# Reading a minibinder's interface with a ketosteroid isomerase-like protein

The surface this binder covers is built from a helix, several strands and the loops around them, on a ketosteroid isomerase-like protein from Bacteroidota. It combines aromatic and aliphatic side chains with charged and polar neighbours.

Target sequence: MKQLWFLLLCCLVLSSCAEEKETEQAVDLEAEKEALMEASRDWANSTTNEEYLSYWHEDAILLPQGRPALRGHDEIMAMLKETDSIPGWSVDWEPYEAHISESGDMGYLLERTLFTWNDSTGQLQKNYMNAVTIWKKQPDGSWKNVVDINTSDPTMTSIR

Starting minibinder, 64 residues: GLKPFLPVLAFMPNPDDKYYASQYYLDRLEANPGAEGAEEKIKEIKAVMAELEEEMEAQAAAAQ

Computed backbone of the complex, before any changes:
Amino acid sequence: MKQLWFLLLCCLVLSSCAEEKETEQAVDLEAEKEALMEASRDWANSTTNEEYLSYWHEDAILLPQGRPALRGHDEIMAMLKETDSIPGWSVDWEPYEAHISESGDMGYLLERTLFTWNDSTGQLQKNYMNAVTIWKKQPDGSWKNVVDINTSDPTMTSIR
Amino acid sequence: GLKPFLPVLAFMPNPDDKYYASQYYLDRLEANPGAEGAEEKIKEIKAVMAELEEEMEAQAAAAQ
């Protein structure tokens, strides 16, 4: 009677530990990849500088090719305001590959980005660039960008 | 260091496009000369534009 009772208690304890382990390992990585891709698509649909800025973490680093890093919201917002003065300025992008850490707390995207503007003759100009964006999952479950780097790719002709 | 001026230029591949964007901003600053810090920004833009002119001249020479 007493030994059988101890064996039942051990089984319950082991079952609880197994369930906690399974629950702790139950990060749905495919769902997190889709959520991160969707966050980037939503970001590309921003319509104000404040909305664009809100996707960067407060400690975010933007690495423009061939120029000094922009660090934090004040420096990034200054760049966004400069783009307001460029005739026909527009940015669009499409994420095409997502990777999530095993714990689901970080991820990165490979993205194709298109910059457009009007030149001195009023003609539309385009520049395609690769982008790598690195993101952290926030306590509220949203994703925020912590590193954003762009590199030239003169062979790219579309983002989709 | 110093904050980059017109970091948007990093996303334009050609010195002609960079020069035009810089000229557009320069014209707006020169139309409002009383703005705080305008004289320093004008000096910076003109220095950037001078470097771009050298780059454009070098490209034109190489194309001959």

At the start, the binder's first helix and the loop after it meet target residues including L70, M79, W89 and F115. Its second helix reaches the target's S85, P87 and W117. All structures and binding effects here are computed, and none is measured. Each trial makes one swap in the current lead, the best design so far, and is judged against it.

## Trial 1: D to K at position 17

The first swap is D to K at position 17, and predicted binding worsens. The aspartate, in the binder's second helix, rests against target W117. The lysine cannot be placed reliably, so its contacts offer no explanation. The starting design remains the current lead.

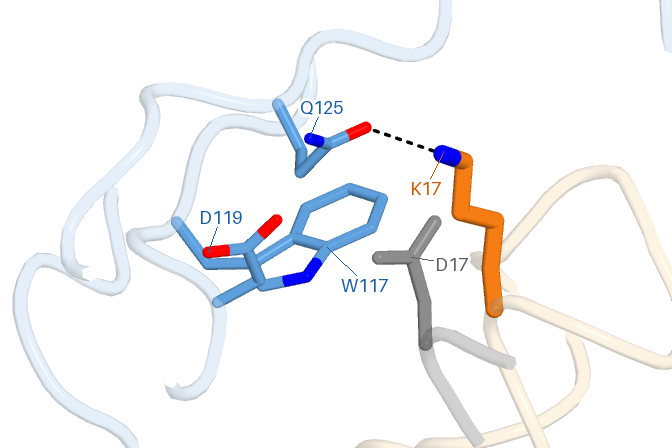
D to K at position 17, with the old side chain in gray, the new one in orange, and target W117, D119 and Q125 in blue. Here and below, any dashes link polar atoms that lie close in one sampled model; the text follows the consensus of the predictions, so the two can differ.

## Trial 2: P to V at position 7

Predicted binding after P to V at position 7 is greatly improved. Both side chains reach from the first helix to target L70 and M79, but valine trades contact with target E82 for P64. Binder K3 gains a hydrogen bond to the backbone of target A69 and contact with L70, while binder P4 moves from target P68 to A78. Binder L6 and A10 lose their packing against target E82 and P64, respectively.

Valine's branched hydrocarbon may fit this nonpolar patch better, and removing proline restores a backbone NH, which may help the helix settle. This variant becomes the current lead.

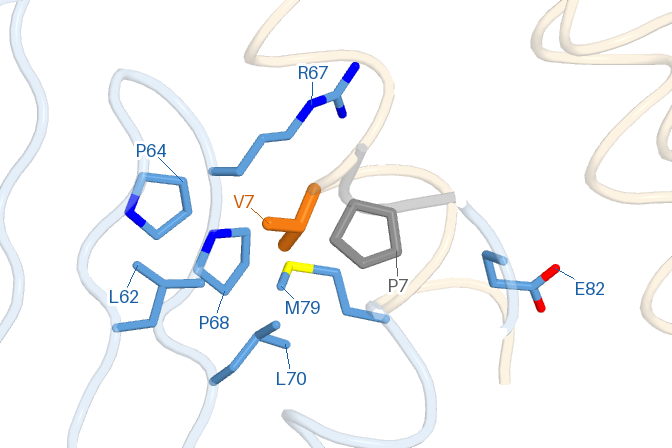
P to V at position 7, with target residues including P64, L70, M79 and E82.

## Trial 3: L to I at position 6

The swap of L to I at position 6 is predicted to be neutral for binding. Either isomer lies against target R67, as might be expected for side chains of equal size. Binder F5 gains contact with target I86 and binder A10 with target R67, but binder K18 brings its positive charge near that arginine. Leucine stays.

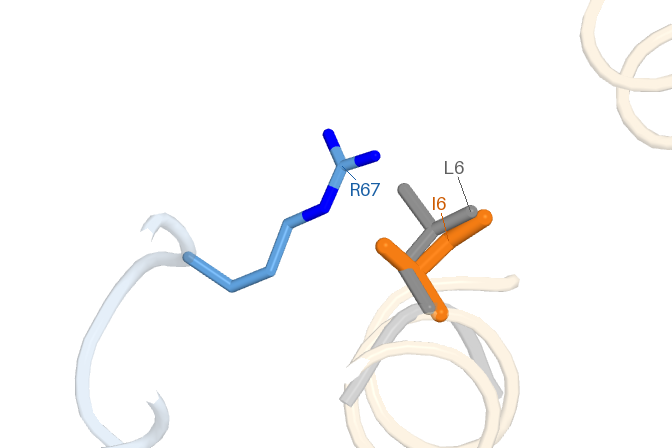
L to I at position 6, beside target R67.

## Trial 4: R to L at position 28

Following R to L at position 28, the modelled complex is about equally stable. This second-helix arginine touches target S85 and hydrogen-bonds to it, whereas leucine can only touch it. Binder F5 and Y25 gain contacts with target I86 and S85, respectively. The hydrogen bond seems dispensable or compensated, and the swap is not kept.

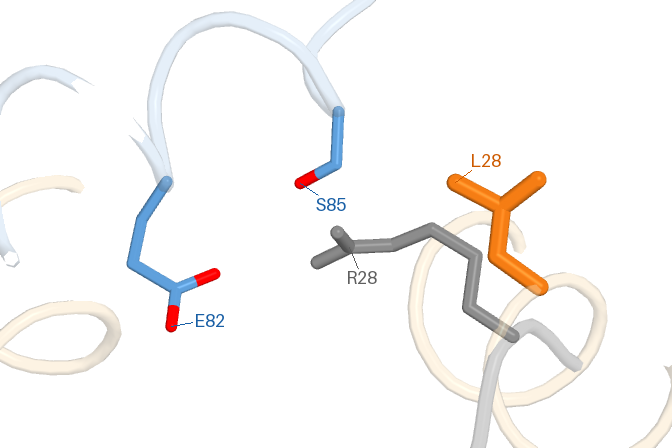
R to L at position 28, with target E82 and S85.

## Trial 5: F to K at position 5

Next comes F to K at position 5, and predicted binding worsens sharply. The first-helix phenylalanine lies against target E82, while lysine instead forms a salt bridge with target E75. Binder K3 loses its own bridge to E75, along with its hold on target A69 and L70.

The new lysine appears to displace K3, a loss that added contacts from binder A10 and Y25 do not seem to repay. Phenylalanine stays.

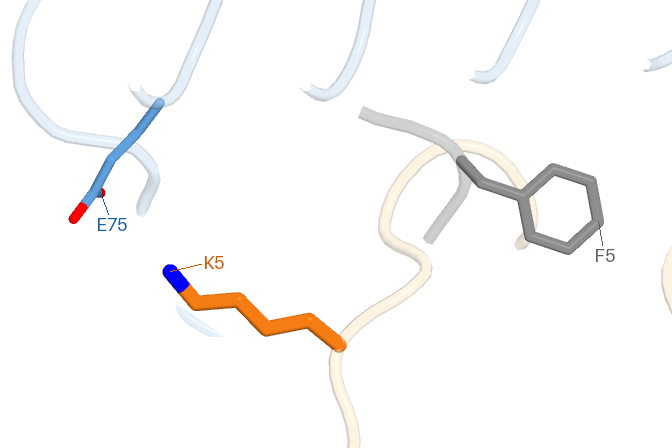
F to K at position 5 near target E75, with the old binder laid onto the new pose.

## Trial 6: R to Q at position 28

Computed binding after R to Q at position 28 is essentially unchanged. The shorter glutamine gives up arginine's hold on target S85 and finds no lasting partner. Elsewhere, binder K41 forms a salt bridge with target E82, and binder F5 meets target I86. The S85 contact again looks replaceable, and the current lead stands.

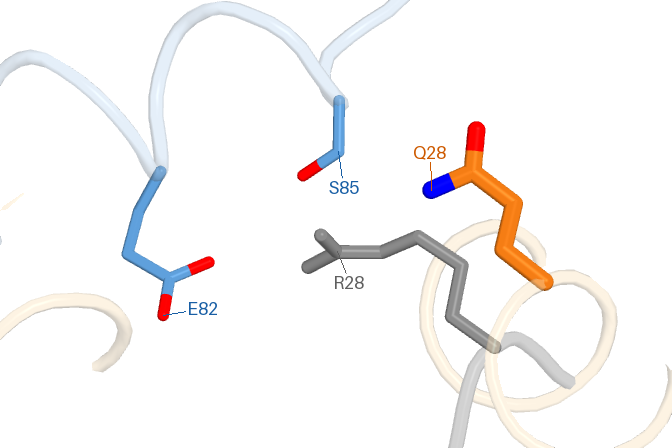
R to Q at position 28, with target E82 and S85.

## Trial 7: F to I at position 11

For F to I at position 11, the predicted verdict is neutral. At the end of the first helix, isoleucine preserves contact with target W89 and F115 and the backbone hydrogen bond to N127, losing only N150. A smaller hydrophobic group apparently suffices against these rings. Phenylalanine is retained.

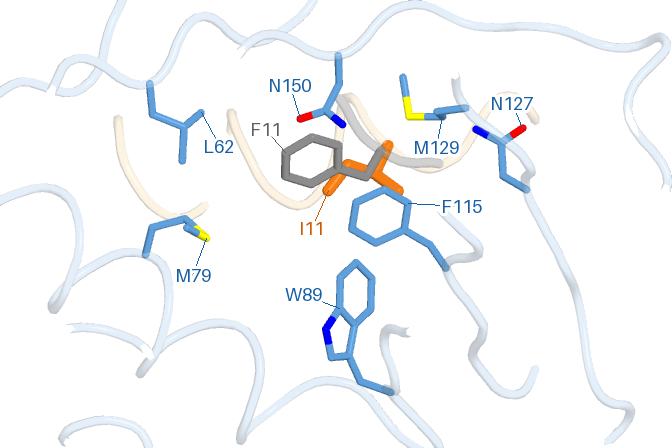
F to I at position 11, with target residues including W89, F115, N127 and N150.

## Trial 8: A to S at position 10

Following A to S at position 10, the complex is predicted to be more stable. In the first helix, both residues only graze target P64, Q65 and R67. A small hydroxyl may suit this partly polar loop, but the contacts do not explain the gain. S10 joins V7 in the current lead.

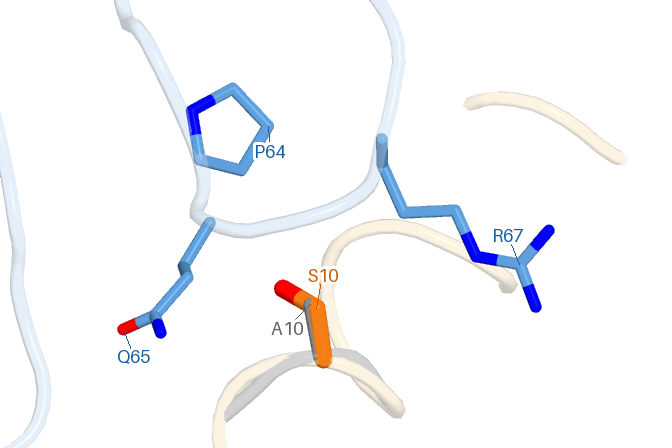
A to S at position 10, with target P64, Q65 and R67.

## Trial 9: P to L at position 4

Here the swap is P to L at position 4, and predicted binding becomes much worse. Proline sits against target A78 and M79. Leucine keeps both and adds L70, but binder F5 loses contact with target E82.

Proline often suits the first turn of a helix, and its compact, rigid ring may position the next residue. It stays in place.

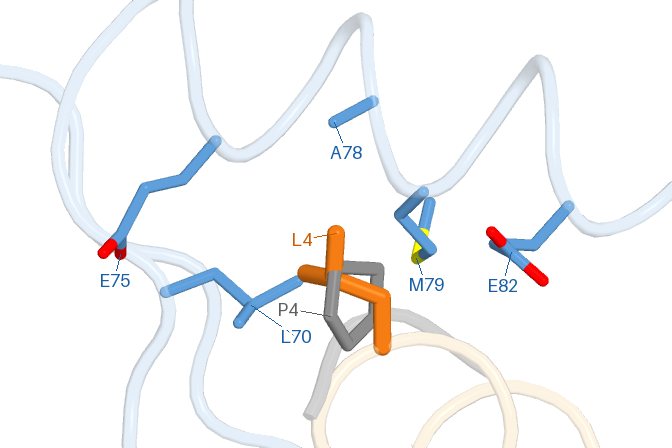
P to L at position 4, with target residues including L70, A78, M79 and E82.

## Trial 10: L to E at position 6

Predicted binding after L to E at position 6 is about the same. Glutamate keeps leucine's contact with target R67 and adds a salt bridge, while binder F5 reaches target I86. The cost of taking water away from the charges may cancel their attraction. The swap is not carried forward.

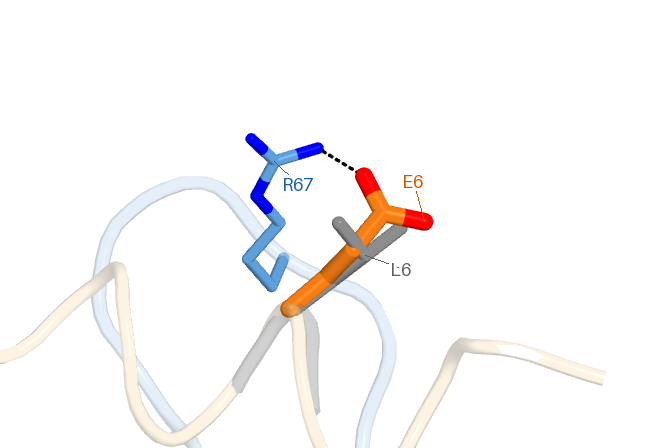
L to E at position 6, beside target R67.

## Trial 11: R to K at position 28

The swap of R to K at position 28 is computed to be neutral. Lysine preserves the positive charge and the contact with target S85, but not the hydrogen bond. As with leucine and glutamine, losing that bond seems to cost little. Arginine remains.

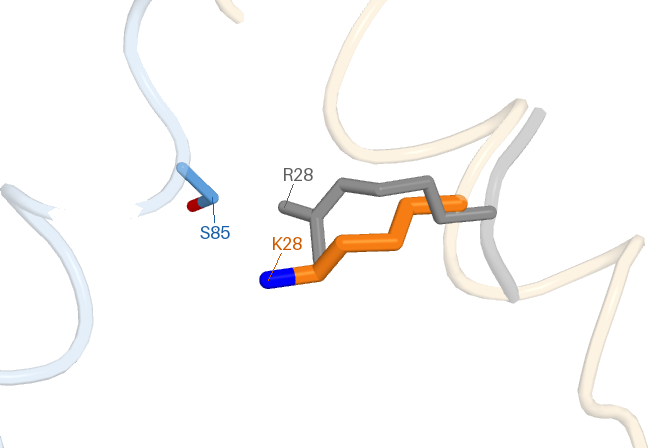
R to K at position 28, beside target S85.

## Trial 12: A to M at position 21

Following A to M at position 21, the modelled complex is about as stable as before. Alanine, in the second helix, scarcely reaches target I86, whereas methionine stretches across I86, P87 and W117. Binder R28 meanwhile loses its packing against target S85. Restraining a flexible side chain may offset the added hydrophobic contact. Alanine stays.

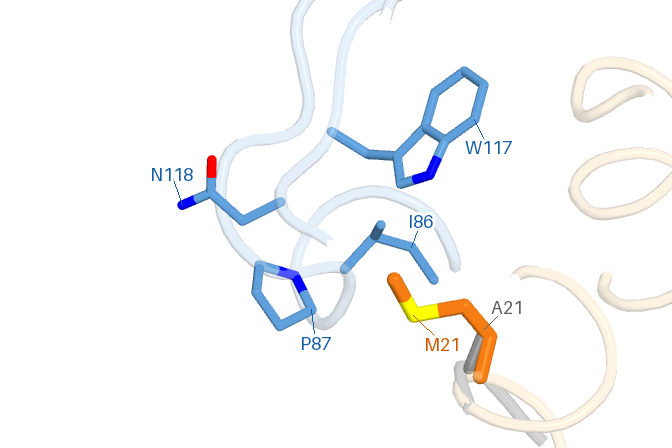
A to M at position 21, with target I86, P87, W117 and N118.

## Trial 13: L to Y at position 6

With L to Y at position 6, predicted binding worsens. Tyrosine lies against target R67 just as leucine does, and binder F11 gains contact with target M79, so the contacts show no clear cause. Since isoleucine and glutamate are tolerated, the ring's bulk is one possibility. The current lead keeps leucine.

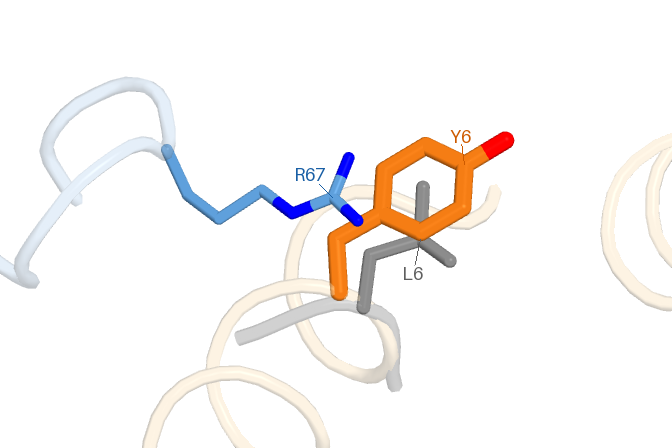
L to Y at position 6, beside target R67.

## Trial 14: E to P at position 39

Computed binding after E to P at position 39 is effectively unchanged. The site lies in the binder's third helix, where neither residue keeps any contact with the target, which probably accounts for the indifference. Glutamate is retained.

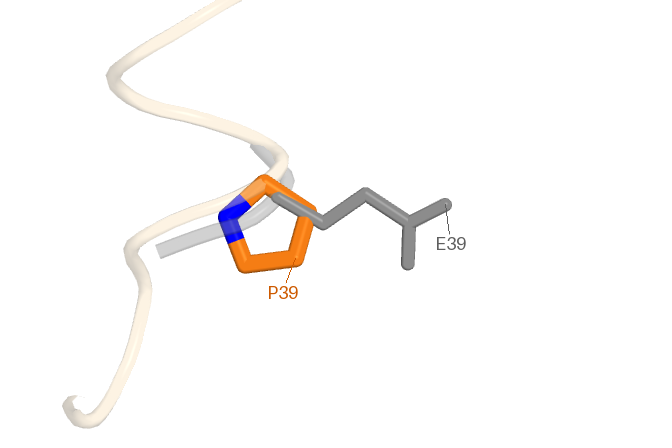
E to P at position 39, with no target residue close enough to draw.

## Trial 15: Y to L at position 24

The swap of Y to L at position 24 is predicted to stabilize binding. From the second helix, tyrosine touches target S85, while leucine rests on target P87. An aliphatic side chain may match that nonpolar ring better, enough to outweigh the lost hydrogen bond between binder Y25 and target E82. L24 joins V7 and S10 in the current lead.

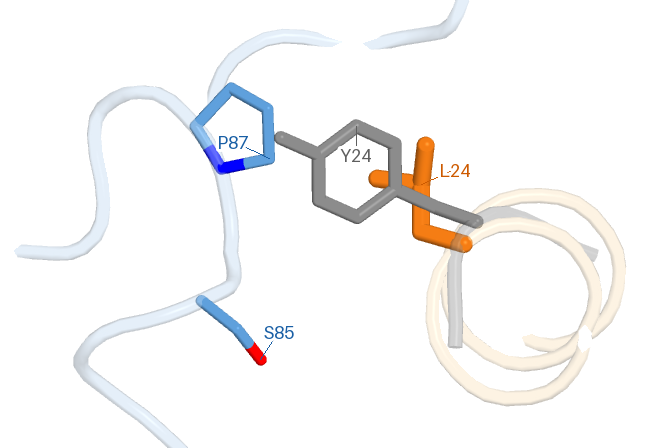
Y to L at position 24, with target S85 and P87.

## Trial 16: F to K at position 5

Following F to K at position 5, now alongside S10 and L24, the modelled complex is far less stable. Lysine leaves phenylalanine's partner, target E82, for a salt bridge with E75, hydrogen bonds with R67 and A69, and contact with P68 and L70. Binder L6, S10 and F11 also gain contacts.

Yet binder K3 again loses target A69, L70 and E75. The lysine seems to take over an occupied site while vacating its own. The swap is dropped.

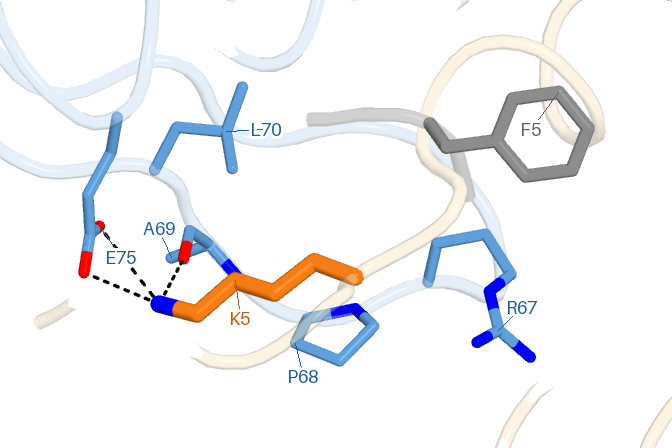
F to K at position 5 with target R67, P68, A69, L70 and E75, the old binder laid onto the new pose.

## The final design

The best design of the series carries P to V at position 7, A to S at position 10 and Y to L at position 24. It is predicted to bind far better than the start, with a confidently modelled interface.

Final sequence: GLKPFLVVLSFMPNPDDKYYASQLYLDRLEANPGAEGAEEKIKEIKAVMAELEEEMEAQAAAAQ

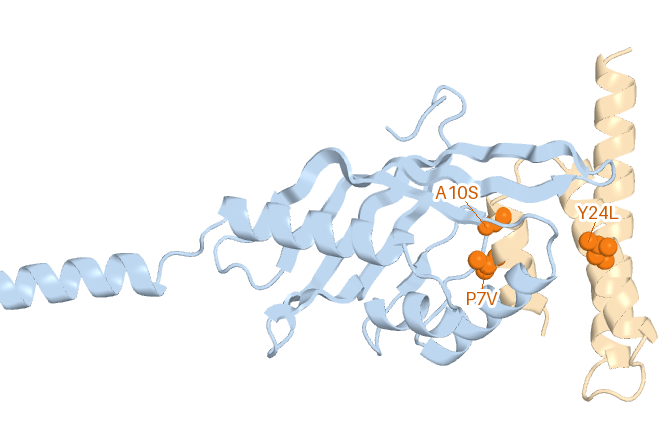
The whole final complex, with the target in pale blue, the binder in pale orange and side chains that differ from the start as orange spheres.

## What this target wants from a binder

The predictions favor a largely nonpolar first helix: proline at position 4, phenylalanine at 5, and valine at 7 against target P64, L70 and M79, with binder K3 paired to target E75. Position 11 accepts phenylalanine or isoleucine against target W89 and F115, and serine is preferred to alanine at 10. Binder V8, M12 and P13 extend the hydrophobic contact across target W89 and W117, though no trial tests them.

In the second helix, the predictions favor aspartate over lysine at 17, beside target W117, and leucine over tyrosine at 24, against target P87. Positions 21 and 28 tolerate the swaps tried, as does 39 in the third helix.

The predictions argue against lysine at 5 or 17, leucine at 4 and tyrosine at 6. The largest predicted losses accompany swaps that add contacts while costing a neighbour its own, so judge each side chain together with the residues around it.